# Designing a minibinder against a Uma2 family endonuclease

An exposed valine, set on a strand among charged side chains, is the landmark of this site on a Uma2 family endonuclease from Oscillospiraceae. The binder is a helical protein of 73 residues. All structures and binding effects described here are computational predictions, with no experimental measurement behind them.

Target sequence: MAAPISGSCERIEGERVCLDVPTTSHQLVLAELIRQLTNFLEGKPCRAIPAPFEVCLFEKNTVVQPDITVICDKSKLNERGCKGAPEMVVEIISPGSLRHDRLVKFNLYQRAGVRELWLVDLASSSIEVFLLKDGLLLLHEVYTSKDTAKVNSLEGCYIEVNKVFM

Starting binder: NDEDEEIIERVEKVIAALEKAVRAGDMSEEEIDRALAIADILRSILKRIKSPEDLVLYEDKLEPLIRKLERLL

Folding the sequences together gives this model.
Amino acid sequence: MAAPISGSCERIEGERVCLDVPTTSHQLVLAELIRQLTNFLEGKPCRAIPAPFEVCLFEKNTVVQPDITVICDKSKLNERGCKGAPEMVVEIISPGSLRHDRLVKFNLYQRAGVRELWLVDLASSSIEVFLLKDGLLLLHEVYTSKDTAKVNSLEGCYIEVNKVFM
Amino acid sequence: NDEDEEIIERVEKVIAALEKAVRAGDMSEEEIDRALAIADILRSILKRIKSPEDLVLYEDKLEPLIRKLERLL
């Protein structure tokens, strides 16, 4: 029927991992985050790109499809996606993707040197922001729907979280 | 283990403290709204923890949320 928003499958160290079809709630959160990010980025060098969009993290055939990829180094972009670690990644977590996102992809992003990772939790209407420090993605802040969330990789960019989870 | 039980108990204790503070009328409407949003997240996490392996997925998230709620009280 409808293809998953994540492009249906990822490749992780040569193994195919196929993802569930995203829910309406997932897509509404994605759309609002992209709206706020792209509004801020108008006229600026960075790009925020929603899935489906391939990000090749390692030479060993690891290709993920983050829900949102923020890229400021345009030399990483080609017609097939992003080569190497983007500056920021957003993953929108549903119950079906919890372990994949929190264990598998988290570790891949950490190893690849992704500097900012957002885990958007649909079940609890919360956003966890992890920042890379000394090779480790460390939890920097947890935002609720009552907060305005700072995008650390984008100077002056703030997300109105209450609108994300409407 | 003892550390796992300790953090779950801390979550339960801070939520109970919030409920007591709200009943006592000690918090502004804005403080209550923010505290309840944090408490809702904590309750949601507790519901999802069915085993020690689940707790590992949330341990790093629980501590800062407990602290944020404590600061509002």

At the start, the binder's third helix lays Leu65 against that valine, target Val142, and Pro64 against target Leu139. Binder Lys61 pairs with target Asp121 and Glu128, and binder Lys68 with Glu141. The second helix runs along the target loops around Ser124 and Lys146. Every replacement is made in the binder, and each round is compared with the parent sequence, the best design up to that point.

## Round 1: Pro64Ile

Pro64Ile comes out far ahead in the prediction and enters the parent sequence. Proline in the third helix reaches only target Leu139, whereas isoleucine covers Val142 as well, and binder Asp60 also settles against Leu139. The gain probably combines fuller hydrophobic burial with the helical backbone hydrogen bond that proline cannot donate.

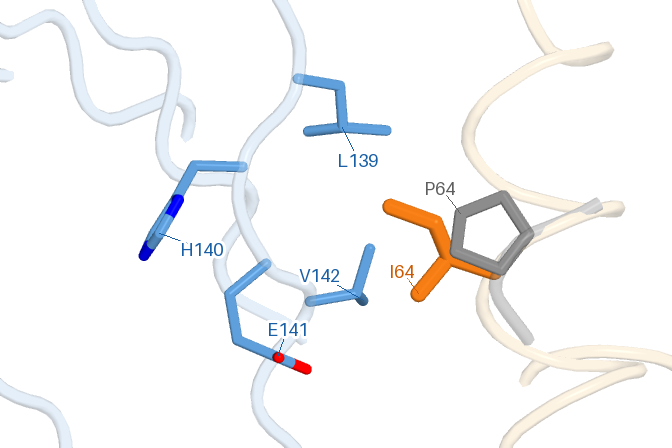
Pro64Ile beside target Leu139 and Val142, with the old side chain gray, the new one orange and target residues blue. In every panel, a dashed line is a polar contact in that particular model; a bond that most other predictions lack is treated as absent in the text.

## Round 2: Arg48Glu

Arg48Glu is predicted to be neutral and is not kept. The second-helix arginine now forms a salt bridge with target Asp121, while glutamate finds no lasting partner and the binder sits differently. That bridge appears dispensable.

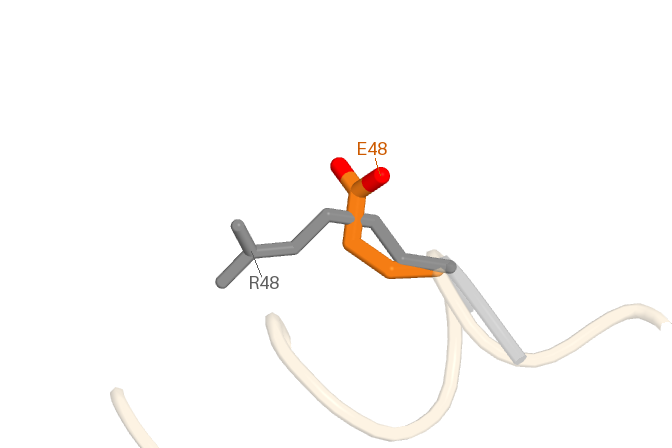
Arg48Glu, with the old binder laid onto the new pose and no target residue close enough to draw.

## Round 3: Ala37Val/Ile38Thr/Ile64Thr/Lys68Leu

Predicted affinity is far lower with Ala37Val/Ile38Thr/Ile64Thr/Lys68Leu, and the binder cannot be placed reliably. Positions 37 and 38 lie near target Thr144 in the parent. Threonine makes the side chain over target Leu139 and Val142 more polar, and leucine cannot pair with Glu141. Either could hurt, but the effects cannot be separated.

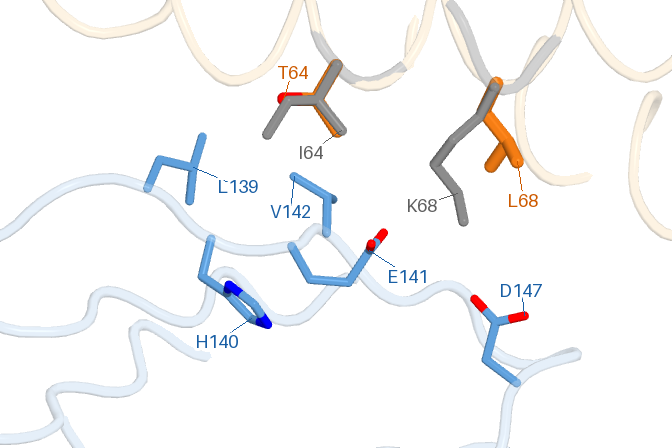
Ile64Thr and Lys68Leu laid onto the earlier pose, near target Leu139, Glu141 and Val142.

## Round 4: Asp33Thr

Asp33Thr leaves predicted affinity about level, and the parent stands. Threonine on the second helix rests against target Lys146, which aspartate only grazes, but the closer contact brings no evident benefit.

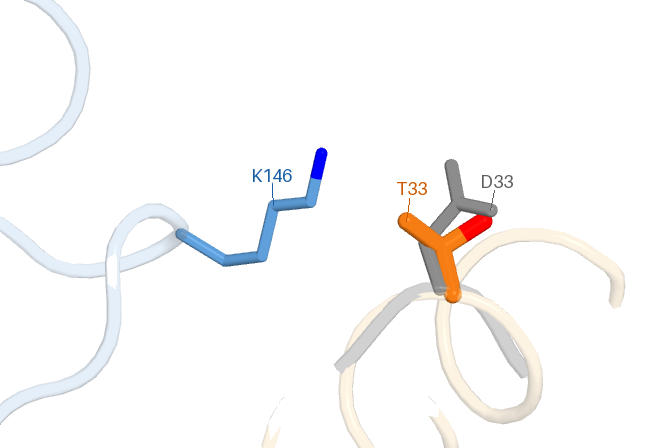
Asp33Thr next to target Lys146.

## Round 5: Arg34Ser

The prediction for Arg34Ser is a draw, so arginine stays. It forms a salt bridge with target Asp147 and a hydrogen bond to the Lys146 backbone. Serine gives up both and just brushes target Leu138 in a different pose, suggesting that these loop contacts are optional.

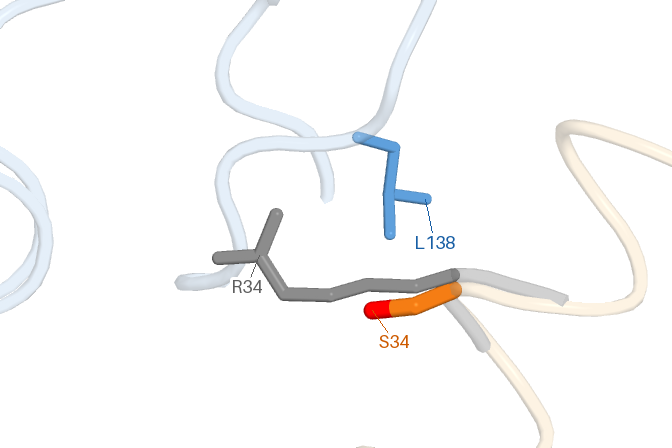
Arg34Ser near target Leu138, with the old binder laid onto the new pose.

## Round 6: Ile38Arg/Leu57Phe

Ile38Arg/Leu57Phe comes out behind in the prediction. Arg38 takes up a salt bridge with target Asp147 as binder Arg34 loses its hold on that loop. On the third helix, Phe57 trades leucine's contact with target Leu103 for Arg99 and Arg102, and binder Lys61 loses its bridge to Glu128. The new contacts may simply displace better ones.

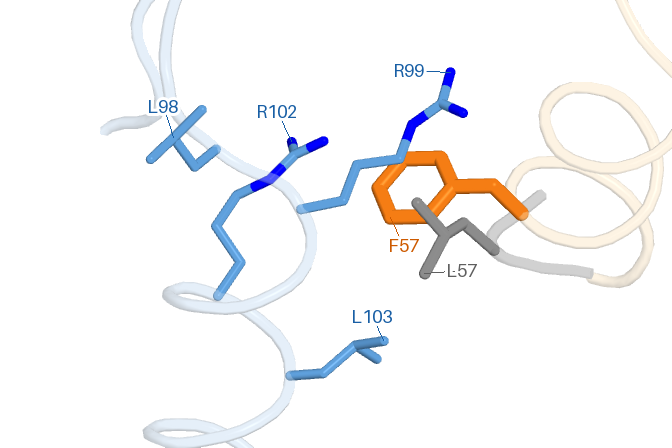
Leu57Phe among target Arg99, Arg102 and Leu103.

## Round 7: Ser44Tyr/Arg48His/Ile64Lys/Lys68His

Ser44Tyr/Arg48His/Ile64Lys/Lys68His is predicted to be strongly deleterious, with no dependable binding arrangement. Tyrosine adds bulk where serine meets target Ser124, and the histidines are poor substitutes in salt bridges to Asp121 and Glu141. Lysine brings charge to the Leu139 and Val142 patch. Any of these could contribute.

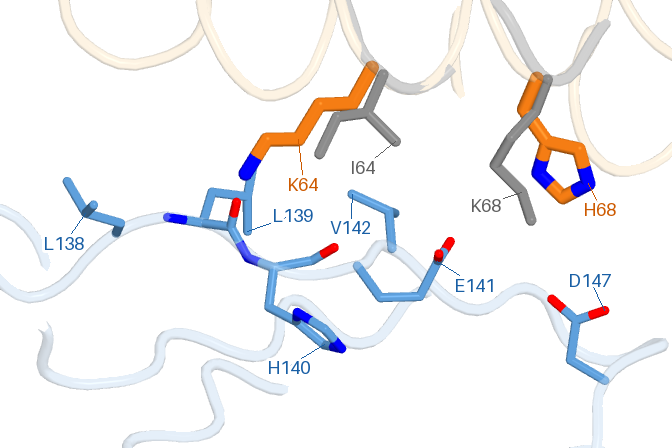
Ile64Lys and Lys68His laid onto the earlier pose, near target Leu139, Glu141 and Val142.

## Round 8: Arg48Met/Asp60Leu

With Arg48Met/Asp60Leu, predicted affinity is lower. Methionine exchanges the bridge to target Asp121 for contact with Ala123, and Leu60 makes less contact with target Leu139 than aspartate does. Binder Ser44 and Lys61 gain hydrogen bonds to the target's Ala123 backbone and Ser124, respectively, so the contacts do not clearly explain the decline.

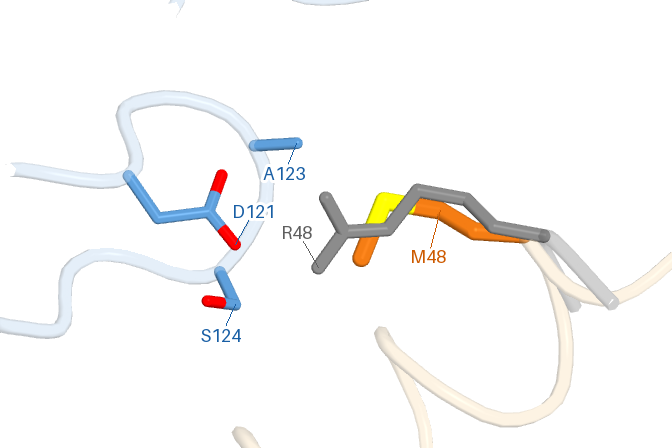
Arg48Met beside target Asp121, Ala123 and Ser124.

## Round 9: Ala37Glu

Ala37Glu falls behind the parent in the prediction. Alanine on the second helix simply touches target Thr144, while glutamate spreads along Thr144, Ser145 and Lys146 and hydrogen-bonds to that loop. The cost of stripping water from a carboxylate may outweigh those bonds.

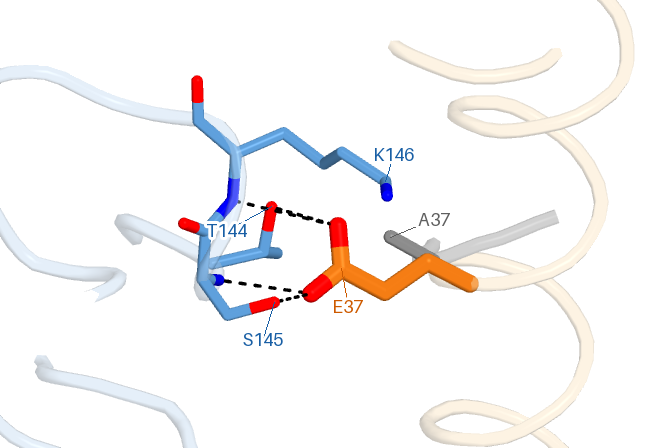
Ala37Glu against target Thr144, Ser145 and Lys146.

## Round 10: Ala37Gly/Leu57Ile/Lys61Tyr/Leu65Ile

Ala37Gly/Leu57Ile/Lys61Tyr/Leu65Ile comes out far behind in the prediction, and its placement is uncertain. Tyrosine cannot reproduce the lysine's salt bridges with target Asp121 and Glu128, making it a plausible cause. However, glycine also removes the methyl facing target Thr144, and the isoleucines alter the shapes meeting Leu103 and Val142.

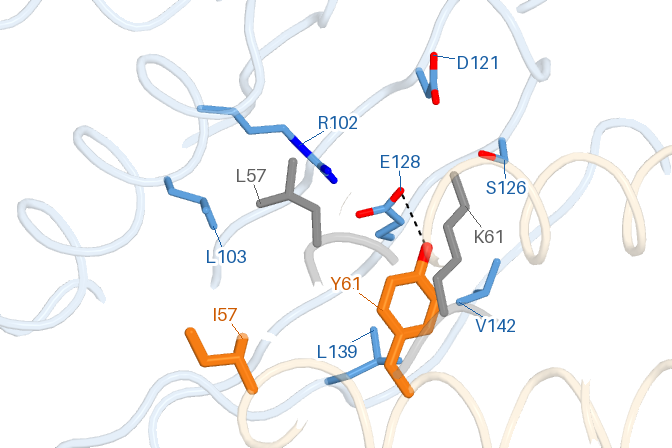
Lys61Tyr and Leu57Ile near target Leu103, Asp121, Ser126 and Glu128.

## Round 11: Arg34Lys/Ile41Ala/Leu57Tyr/Asp60Gln

Arg34Lys/Ile41Ala/Leu57Tyr/Asp60Gln is predicted to be beneficial and becomes the parent sequence. Tyr57 keeps the contact with target Leu103, extends over Arg99 and Arg102, and hydrogen-bonds to Arg102, which the phenylalanine of round 6 cannot do.

The other replacements lighten the interface. Lys34 leans on target Lys146 without bridging to Asp147, Ala41 largely withdraws from Ser124, Ser126 and Thr144, and Gln60 only skims Leu139. Binder Ala37 moves from target Thr144 to Lys146, and binder Ser44 gains a hydrogen bond to the Ala123 backbone. Tyrosine is an attractive explanation, but it is never tested alone.

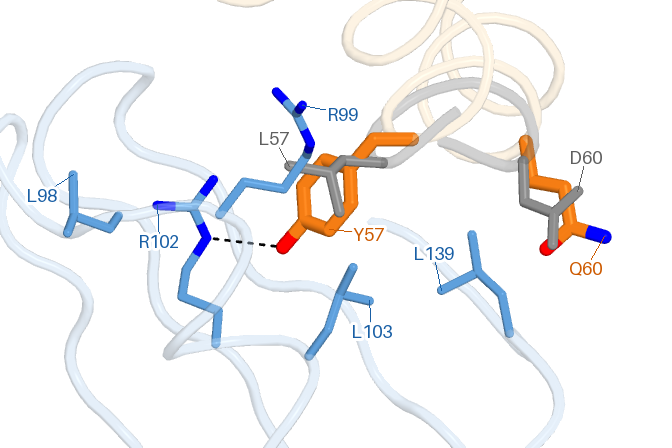
Leu57Tyr and Asp60Gln with target Arg99, Arg102, Leu103 and Leu139.

## Round 12: Asp33Glu

Asp33Glu makes little difference to the prediction and is set aside. Aspartate now lies against target Lys146, and the longer glutamate loosens that contact. As in round 4, the position seems tolerant.

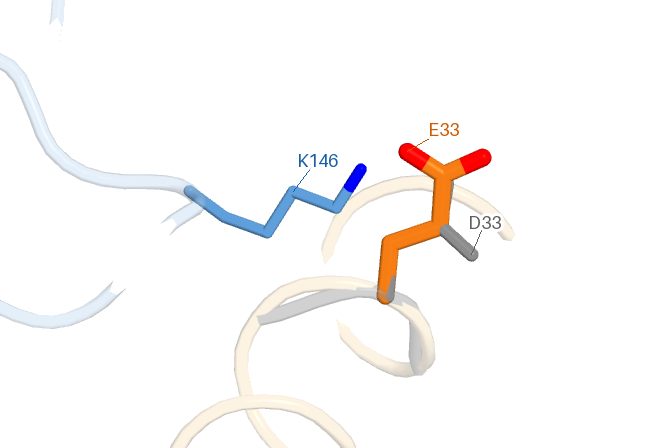
Asp33Glu next to target Lys146.

## Round 13: Asp26Thr

Predicted affinity holds steady with Asp26Thr, and the parent is unchanged. Neither side chain in this binder loop engages the target consistently.

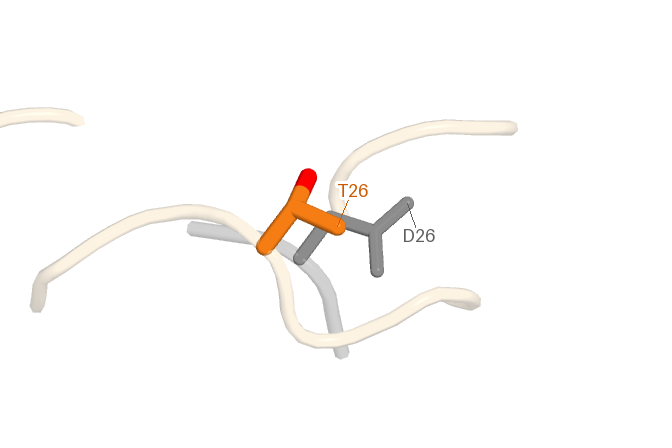
Asp26Thr, with no target residue close enough to draw.

## Round 14: Ile45Thr/Arg71Glu

Ile45Thr/Arg71Glu is predicted to be deleterious. Threonine loses isoleucine's faint contact with target Ser124, while position 71 has no steady partner either way. The binder shifts, and its Lys34, Arg48 and Asp54 lose contacts with target Lys146, Ala123 and Arg99, respectively, pointing to an indirect effect.

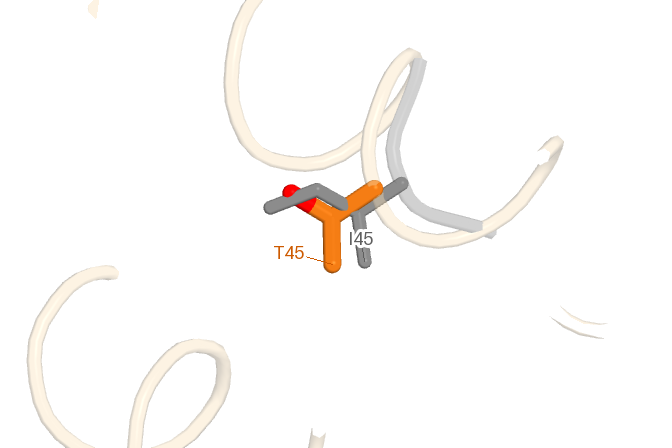
Ile45Thr, with the old binder laid onto the new pose and no target residue close enough to draw.

## Round 15: Arg48Gly/Lys68Arg

Predicted affinity is higher with Arg48Gly/Lys68Arg, and both are carried forward. Glycine gives up target Asp121 and Ala123, and binder Lys34 leaves Lys146. Arg68 keeps the partners that lysine has by now: salt bridges with target Glu141 and Asp147 and a hydrogen bond to the Val142 backbone. Its broad guanidinium group may serve them with better geometry, but the contacts alone do not explain the gain.

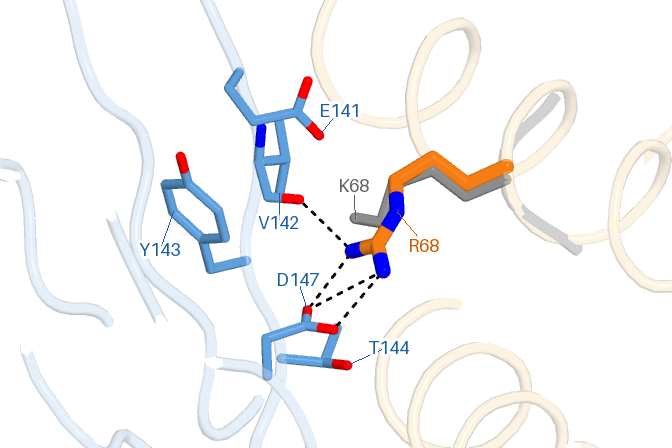
Lys68Arg beside target Glu141, Val142 and Asp147.

## Round 16: Ile45Thr

Ile45Thr alone comes out behind in the prediction. The light touch on target Ser124 again disappears, and the binder adopts another pose. So small a contact is unlikely to account for this, and isoleucine may instead help hold the binder's helices in register.

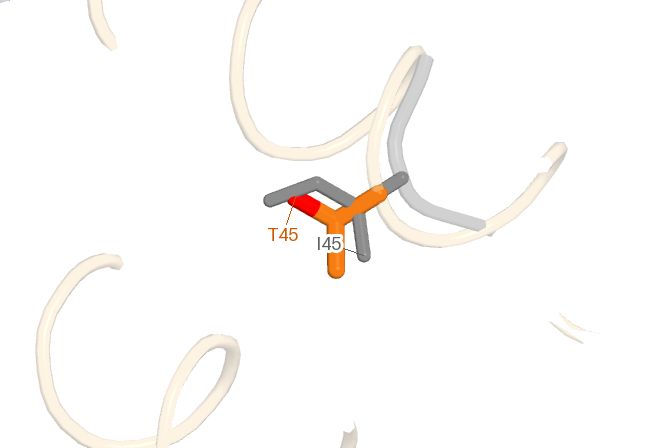
Ile45Thr, with the old binder laid onto the new pose and no target residue within drawing range.

## Round 17: Gly48Glu

Gly48Glu is predicted to be neutral, so glycine remains. Glutamate only grazes target Pro95, and binder Tyr57 no longer lies against Arg102. As in round 2, position 48 appears to accept an acid at little cost.

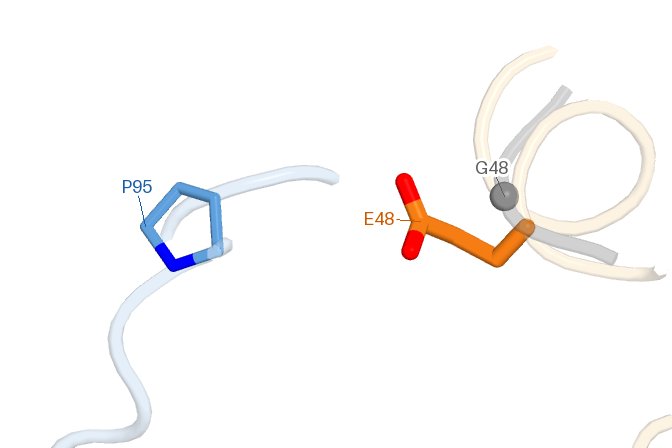
Gly48Glu near target Pro95.

## What the target wants

The best design is the one from round 15, carrying Arg34Lys/Ile41Ala/Arg48Gly/Leu57Tyr/Asp60Gln/Pro64Ile/Lys68Arg. It comes out far ahead of the start in the prediction, with a confidently modelled interface.

Final binder: NDEDEEIIERVEKVIAALEKAVRAGDMSEEEIDKALAIADALRSILKGIKSPEDLVYYEQKLEILIRRLERLL

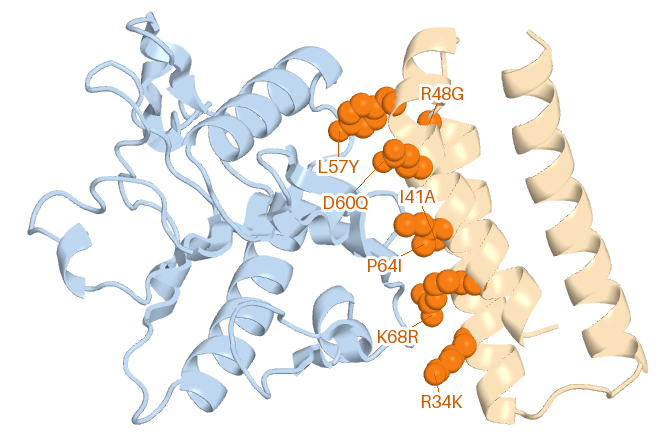
The final complex, with the target pale blue, the binder pale orange and side chains that differ from the start as orange spheres.

The predictions favor an interface carried by the binder's third helix. Hydrophobic Ile64 covers target Leu139 and Val142, with Leu65 also on Val142, and Ile64 is the only gain traced to a single replacement. Positive side chains flank this patch: Lys61 for target Asp121, Glu128, Ser124 and Ser126, and Arg68 for Glu141 and Asp147. At the target helix, the favored design offers Tyr57 to Arg99, Arg102 and Leu103, and acidic Asp54 to Arg99.

On the second helix, the predictions favor keeping Ile45 and the small Ala37, with Ser44 meeting target Ala123 and Ser124. Positions 33, 34 and 48 tolerate some variety. They disfavor proline at 64, glutamate at 37 and threonine at 45. Polar residues at 64 and loss of the positive charge at 61 or 68 also look risky, although those changes are seen only in combination with others.